# Minibinder substitutions against a Glycomyces YwqK family antitoxin

The target was a toxin-antitoxin system YwqK family antitoxin from Glycomyces, possibly a single domain of it.

Target sequence: MGQEELTDTSAMPRVPDDDLDVDGDQRFSYEGRRFTGIGFEENRGGGRDEIAYRDGYQHGPARTIAADGTVLVEDWYCKAFRHGVSRQFRPDGSLAAAVAYDGGTVVWRVAFDGGVATEQWALPSDAPEQESIAKTRTVYDLPPVPGPSAAASLGVH

Starting minibinder: MAKKRDYRPALKKLIEKIEKYAEEFKKYAKAEDYDAADEALFYLKTYIKFLRNIWPLVLRRYRR

All structures and binding outcomes here were computed, and none was measured.

## Helix 2 and its charged and aromatic partners

The E39K+R60L mutant was predicted to perform worse than the working design (the best so far, at this point the starting sequence). On binder helix 2, E39 had formed a salt bridge with target K135, and R60 with target E41 and D49. K39 put a like charge beside K135 and only grazed it, while L60 found no stable partner. Either loss of charge pairing could have contributed.

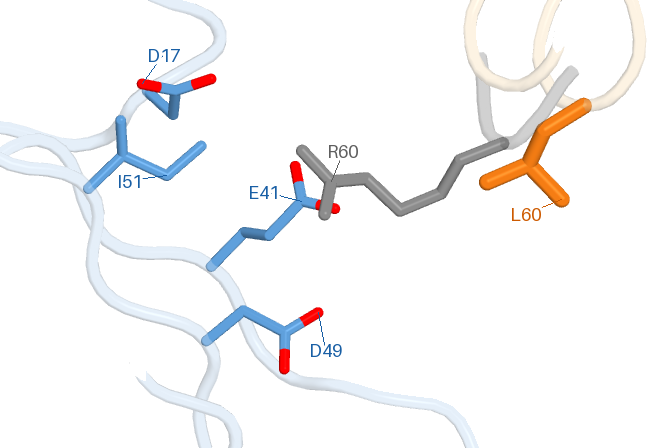
R60L near target D17, E41, D49 and I51, with the old side chain gray, the new one orange and target residues blue. Throughout, dashed lines are the polar contacts of just the one model drawn; the text counts only contacts that most of the models share.

Predicted target engagement was reduced with F50Y+R64N. Binder F50, on helix 2, had rested against target loop residues A80 and F81, whereas tyrosine lay against Q26 and F81. Its hydroxyl may have suited that nonpolar spot less well. The binder's last residue only brushed target R44 before and after, but binder R61 lost its salt bridge to target E41.

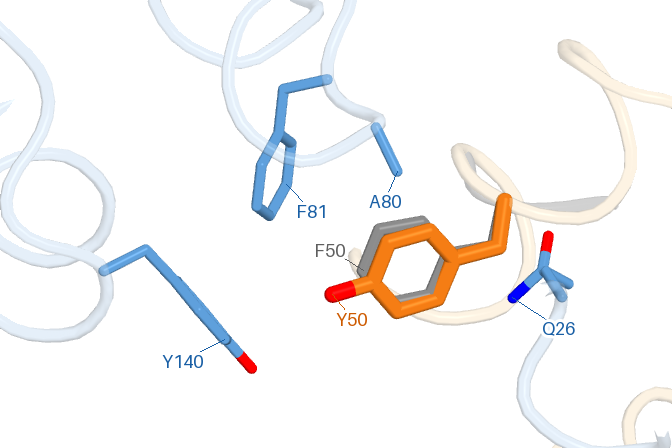
F50Y with target Q26, A80, F81 and Y140.

With F42K+R64M, predicted binding fell sharply. Binder F42, on helix 2, had packed against K135, T136, V139 and Y140 of a target helix. The mutant could not be placed with confidence, so its contacts were unknown. Trading a ring for a positive charge beside K135 seemed a likelier cause than changing the peripheral binder R64.

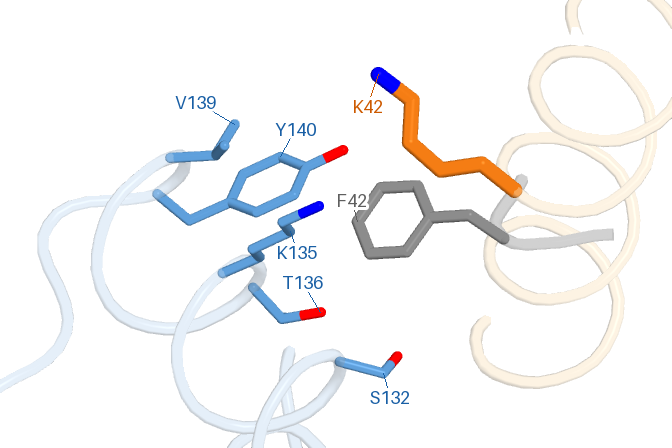
F42K with target S132, K135, T136, V139 and Y140.

Per the model, L14F+F42V probably impaired recognition severely. On binder helix 1, L14 had leaned on target Q26. Again no reliable complex emerged. Valine is nonpolar but may have been too short to cover the surface F42 had occupied, although the bulkier F14 could have shared the blame.

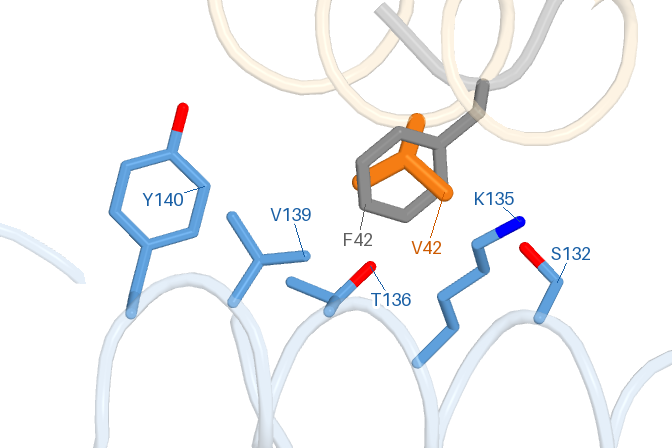
F42V with target S132, K135, T136, V139 and Y140.

The F50W+R64L mutant performed on par with the working design in the predictions. Binder W50 stayed on target F81 and exchanged A80 for Y140, while L64 made no lasting contact. A larger ring apparently could find equivalent packing here. Neither substitution was kept.

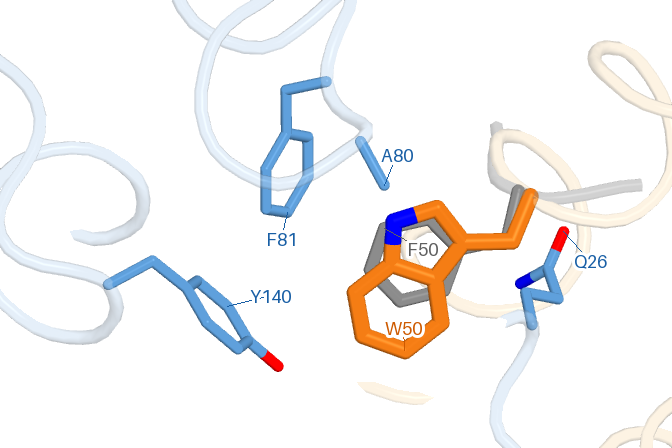
F50W with target Q26, A80, F81 and Y140.

Against the target, A10Y+F42W was expected to do worse than the working design. On binder helix 1, A10 had skimmed target D23, G24 and Q26; tyrosine packed on V22 and Q26 and hydrogen-bonded to the latter. Binder W42 retained the partners of F42 and added a hydrogen bond to target T136. However, binder Y7 came off target V22 and binder L14 off Q26, suggesting that the added bulk displaced existing packing.

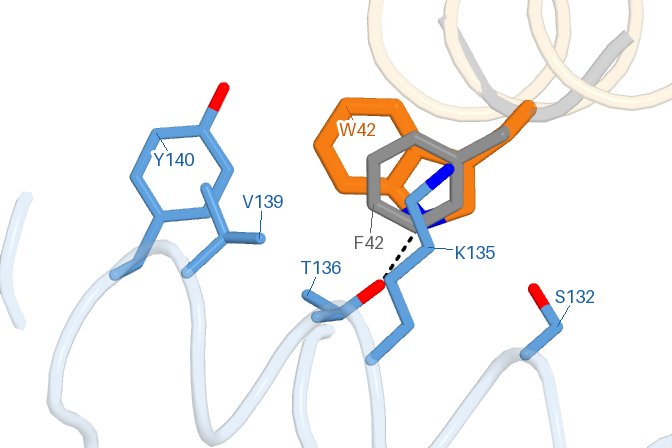
F42W with target S132, K135, T136, V139 and Y140.

## The N-terminal loop and the two helices

Computed engagement improved with K4R+R5T. In the binder's N-terminal loop, K4 had lacked a regular partner, whereas R4 formed a salt bridge with target D18. T5 gave up the salt bridge of R5 to target D17 but kept the hydrogen bond to its backbone, added one to the L20 backbone and packed on V22. Binder Y7 also reached target F28. The short, polar threonine may have let the loop settle closer, though neither substitution was tested alone. This mutant became the working design.

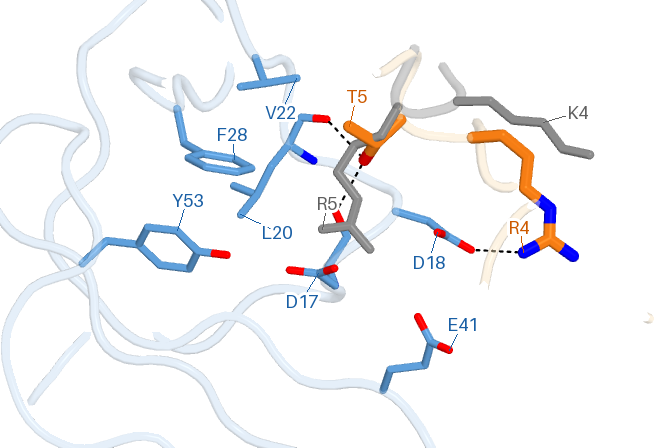
K4R+R5T with target D17, D18, L20, V22, F28, E41 and Y53.

Making Y43H+F50N drove predicted binding far down. On binder helix 2, Y43 had lightly touched target V139 and Y140, and histidine held no contact. The small, polar N50 left target A80 and F81 and only brushed Q26. Binder T46 also lost F81, and L14 lost Q26. New contacts from binder K45 to target S132 and binder I54 to Q26 apparently could not make up for uncovering F81.

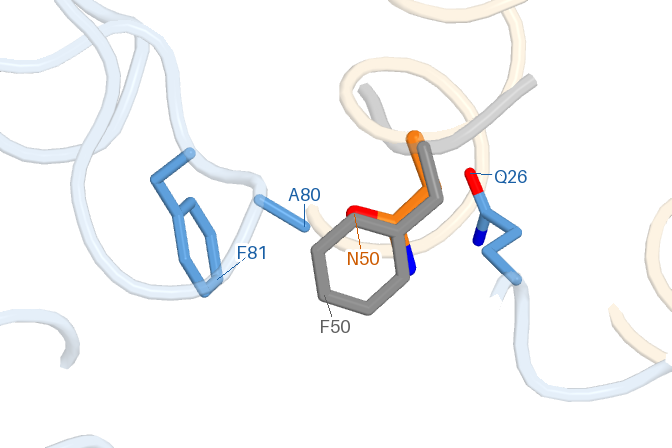
F50N with target Q26, A80 and F81.

According to the model, T5I+R60V probably left recognition intact. Binder I5 lacked the hydroxyl of threonine but packed on target D18, L20, V22 and F28, with a backbone hydrogen bond to D18. Binder R60, by now paired with target D17 and E41, lost those salt bridges as valine, and binder R4 lost its own to D18. Better nonpolar packing may have offset weaker charge pairing. The working design stayed as it was.

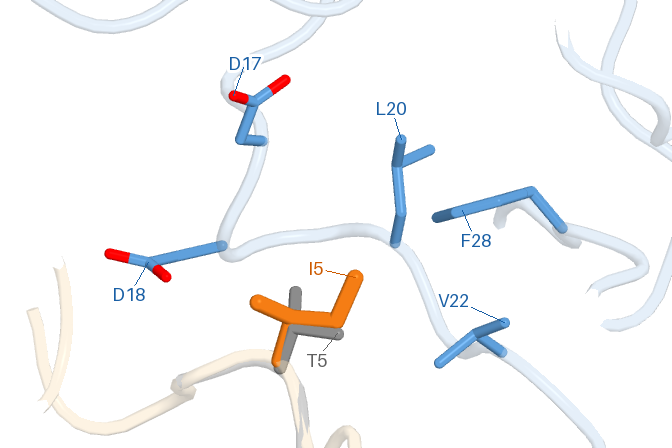
T5I with target D17, D18, L20, V22 and F28.

The L14F+E39Q mutant fared worse than the working design in the model. Binder F14 lay on target Q26 just as leucine had, so the larger ring gained no partner. Binder Q39 reduced the salt bridge with target K135 to a hydrogen bond. Either the lost charge or the extra bulk might have been responsible.

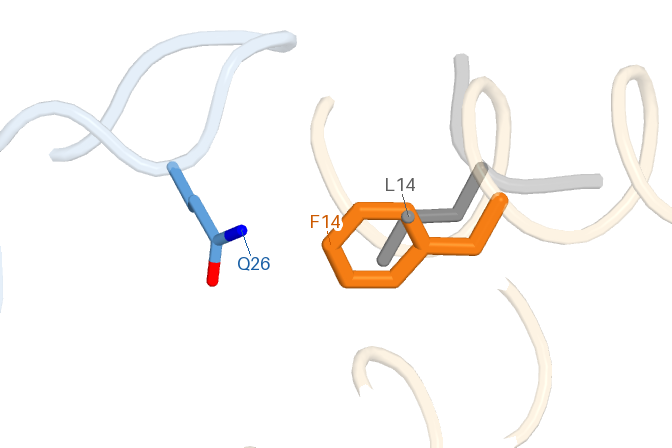
L14F beside target Q26.

## Helix 1 and the acidic edges of the interface

Modelled engagement rose with K13G+Y62W. On binder helix 1, K13 had packed on target G24 and formed a salt bridge with D25, while glycine hardly met G24 and Q26. Nearby, binder P9 now packed on target D23, and binder A10 packed on V22 and made a backbone hydrogen bond to Q26. Removing the long side chain perhaps let the helix approach more closely, outweighing losses that included the salt bridges of binder R4 to target D18 and binder R60 to D17. Binder position 62, on helix 2, had no steady contact in either form, so contacts could not explain any part it played. Both substitutions entered the working design.

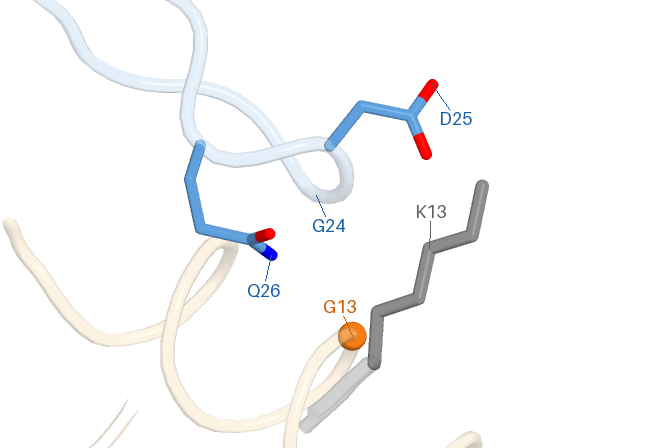
K13G with target G24, D25 and Q26.

With R4K+E39W, predicted binding held level. Binder K4 rested on target D18 as arginine had. Binder W39 gave up the salt bridge to target K135 but packed on K135 and V139, while neighbouring binder D38 took over the charge pairing. That rescue may explain why this loss of E39 was tolerated. The pair was not retained.

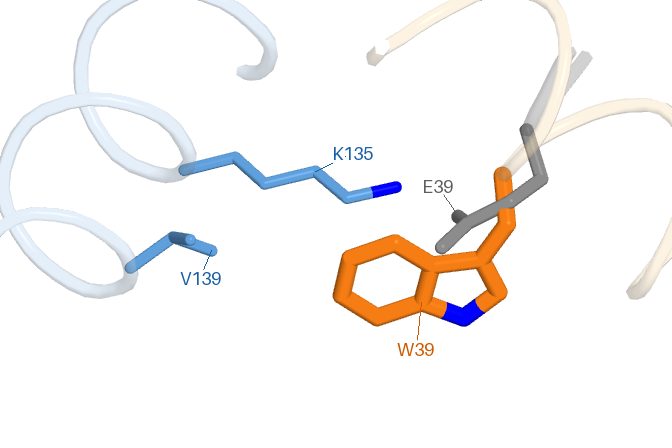
E39W with target K135 and V139.

Per the model, A10L+R64Y probably made little difference to recognition. Binder L10 packed on target V22 and Q26 but lacked the backbone hydrogen bond of A10. Binder R64, which had come to pair with target D18 and E41, lost both as tyrosine, while binder R4 regained its salt bridge to D18. These changes seemed to balance, and the working design stood.

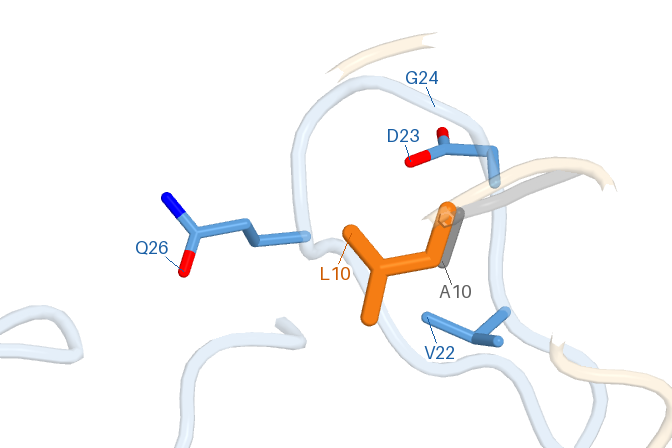
A10L with target V22, D23, G24 and Q26.

Against the target, T5K+G13Y was computed to perform worse than the working design. Binder K5 replaced the hydrogen bonds of threonine with packing on target D17, L20, V22 and F28, a salt bridge to D17, and hydrogen bonds to Y53 and the D18 backbone. Binder Y13 packed on target G24. Yet binder P9 and A10 left target D23 and V22, consistent with larger side chains pushing the start of helix 1 away.

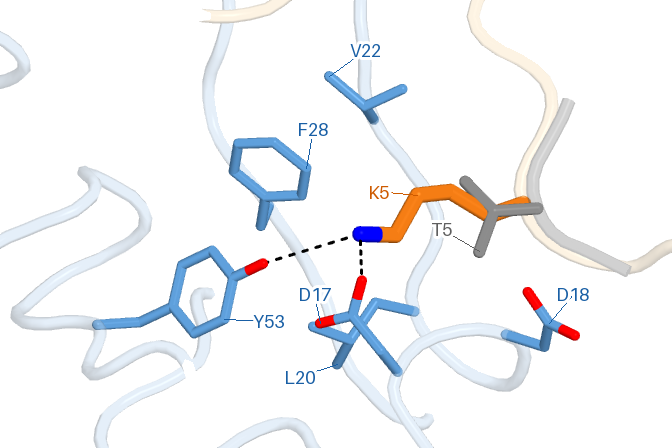
T5K with target D17, D18, L20, V22, F28 and Y53.

Predicted engagement with P9A+R61G was comparable to that of the working design. Binder A9 sat on target D23 as proline had. Near the end of binder helix 2, glycine removed the salt bridges of R61 to target D17, D18 and E41, while binder R60 picked up D17. R61 thus appeared dispensable with other arginines nearby. Neither substitution was carried forward.

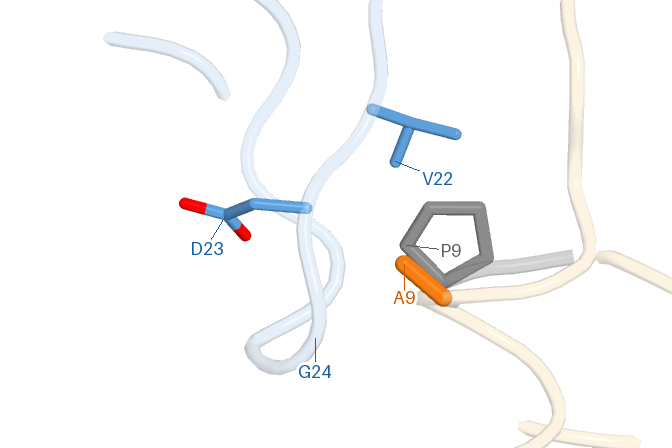
P9A with target V22, D23 and G24.

## The end and middle of helix 2

Making R60K+R61Q raised predicted binding. Binder K60 kept the salt bridges to target E41 and D49, packed on E41 and added a hydrogen bond to N43. Binder Q61 lost the salt bridges of R61 and only skimmed target D18, while binder R64 now packed on E41. A slimmer cation with less positive charge beside it may have fitted these acidic strands better, but the two effects were not separated. This mutant became the working design.

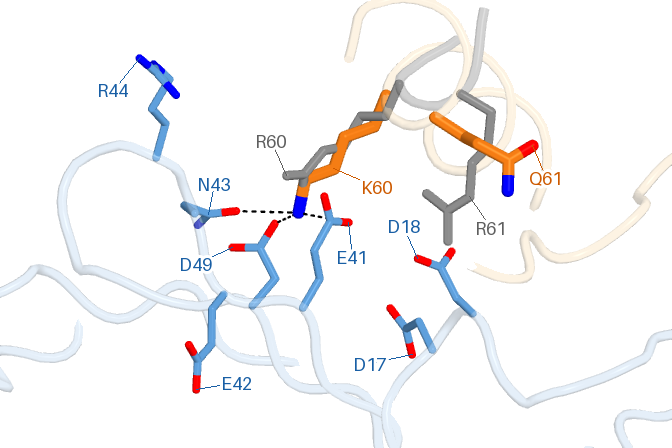
R60K+R61Q with target D17, D18, E41, E42, N43, R44 and D49.

The model indicated that K20E+T46V probably left recognition unchanged. Binder position 20, on helix 1, had no stable target contact with either charge. In mid-helix 2, binder V46 packed on target F81 and Y140 like the similarly shaped threonine, and binder I54 gained contact with target F28. The hydroxyl appeared unnecessary, but the pair was not adopted.

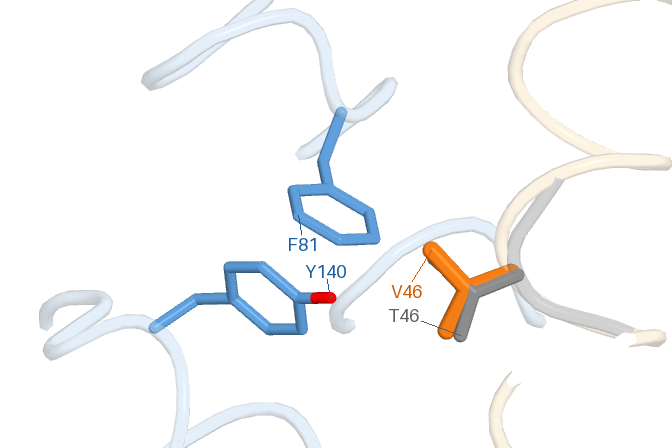
T46V with target F81 and Y140.

The L41F+T46V mutant performed on par with the working design in the predictions and was not kept. Binder position 41, on helix 2, held no target contact as either residue. Binder V46 again sat on target F81 and Y140, and binder I54 again reached target F28, supporting the view that threonine and valine were interchangeable here.

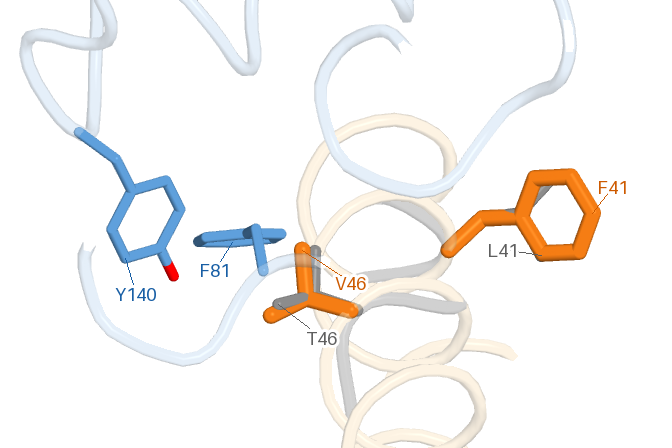
L41F+T46V with target F81 and Y140.

## The interface as a whole

The best design carried K4R+R5T+K13G+R60K+R61Q+Y62W. It was predicted to bind far better than the starting design, with a confidently modelled interface.

Final sequence: MAKRTDYRPALKGLIEKIEKYAEEFKKYAKAEDYDAADEALFYLKTYIKFLRNIWPLVLKQWRR

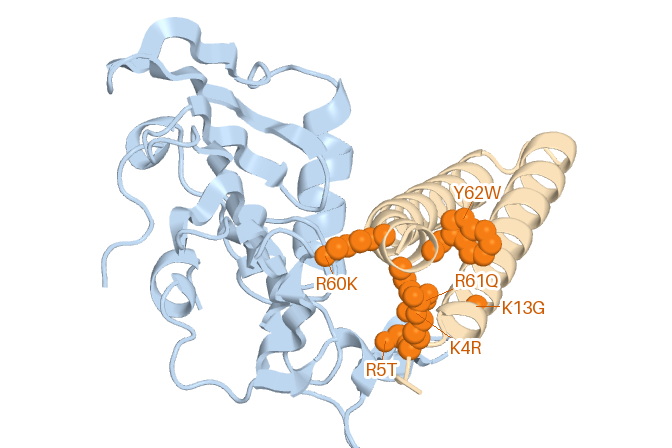
The final complex, with the target pale blue, the binder pale orange and side chains that differ from the start as orange spheres.

The predictions favored a nonpolar centre on binder helix 2: phenylalanine at 42 against target K135, T136, V139 and Y140, threonine or valine at 46, and phenylalanine or tryptophan at 50 over target F81. The largest predicted losses came in mutants with lysine or valine at 42, or asparagine at 50, each alongside another substitution. Binder K49 and N53, never varied, hydrogen-bonded to the target backbone at G103 and A80.

Along target D17 to F28, the model favored a close approach, with threonine or possibly isoleucine at binder position 5, glycine at 13, and Y7, P9, A10 and L14 supplying the packing. Mutants with aromatic residues at 10, 13 or 14 all did worse, though none isolated that change.

At the edges, the predictions favored a binder acid near target K135 and a cation, best seen with K60 beside Q61, facing target E41 and D49. Lysine at binder position 39 looked best avoided, and the charges at 61 and 64 appeared individually expendable. Extra contacts from a larger side chain brought no predicted gain when neighbouring packing was lost.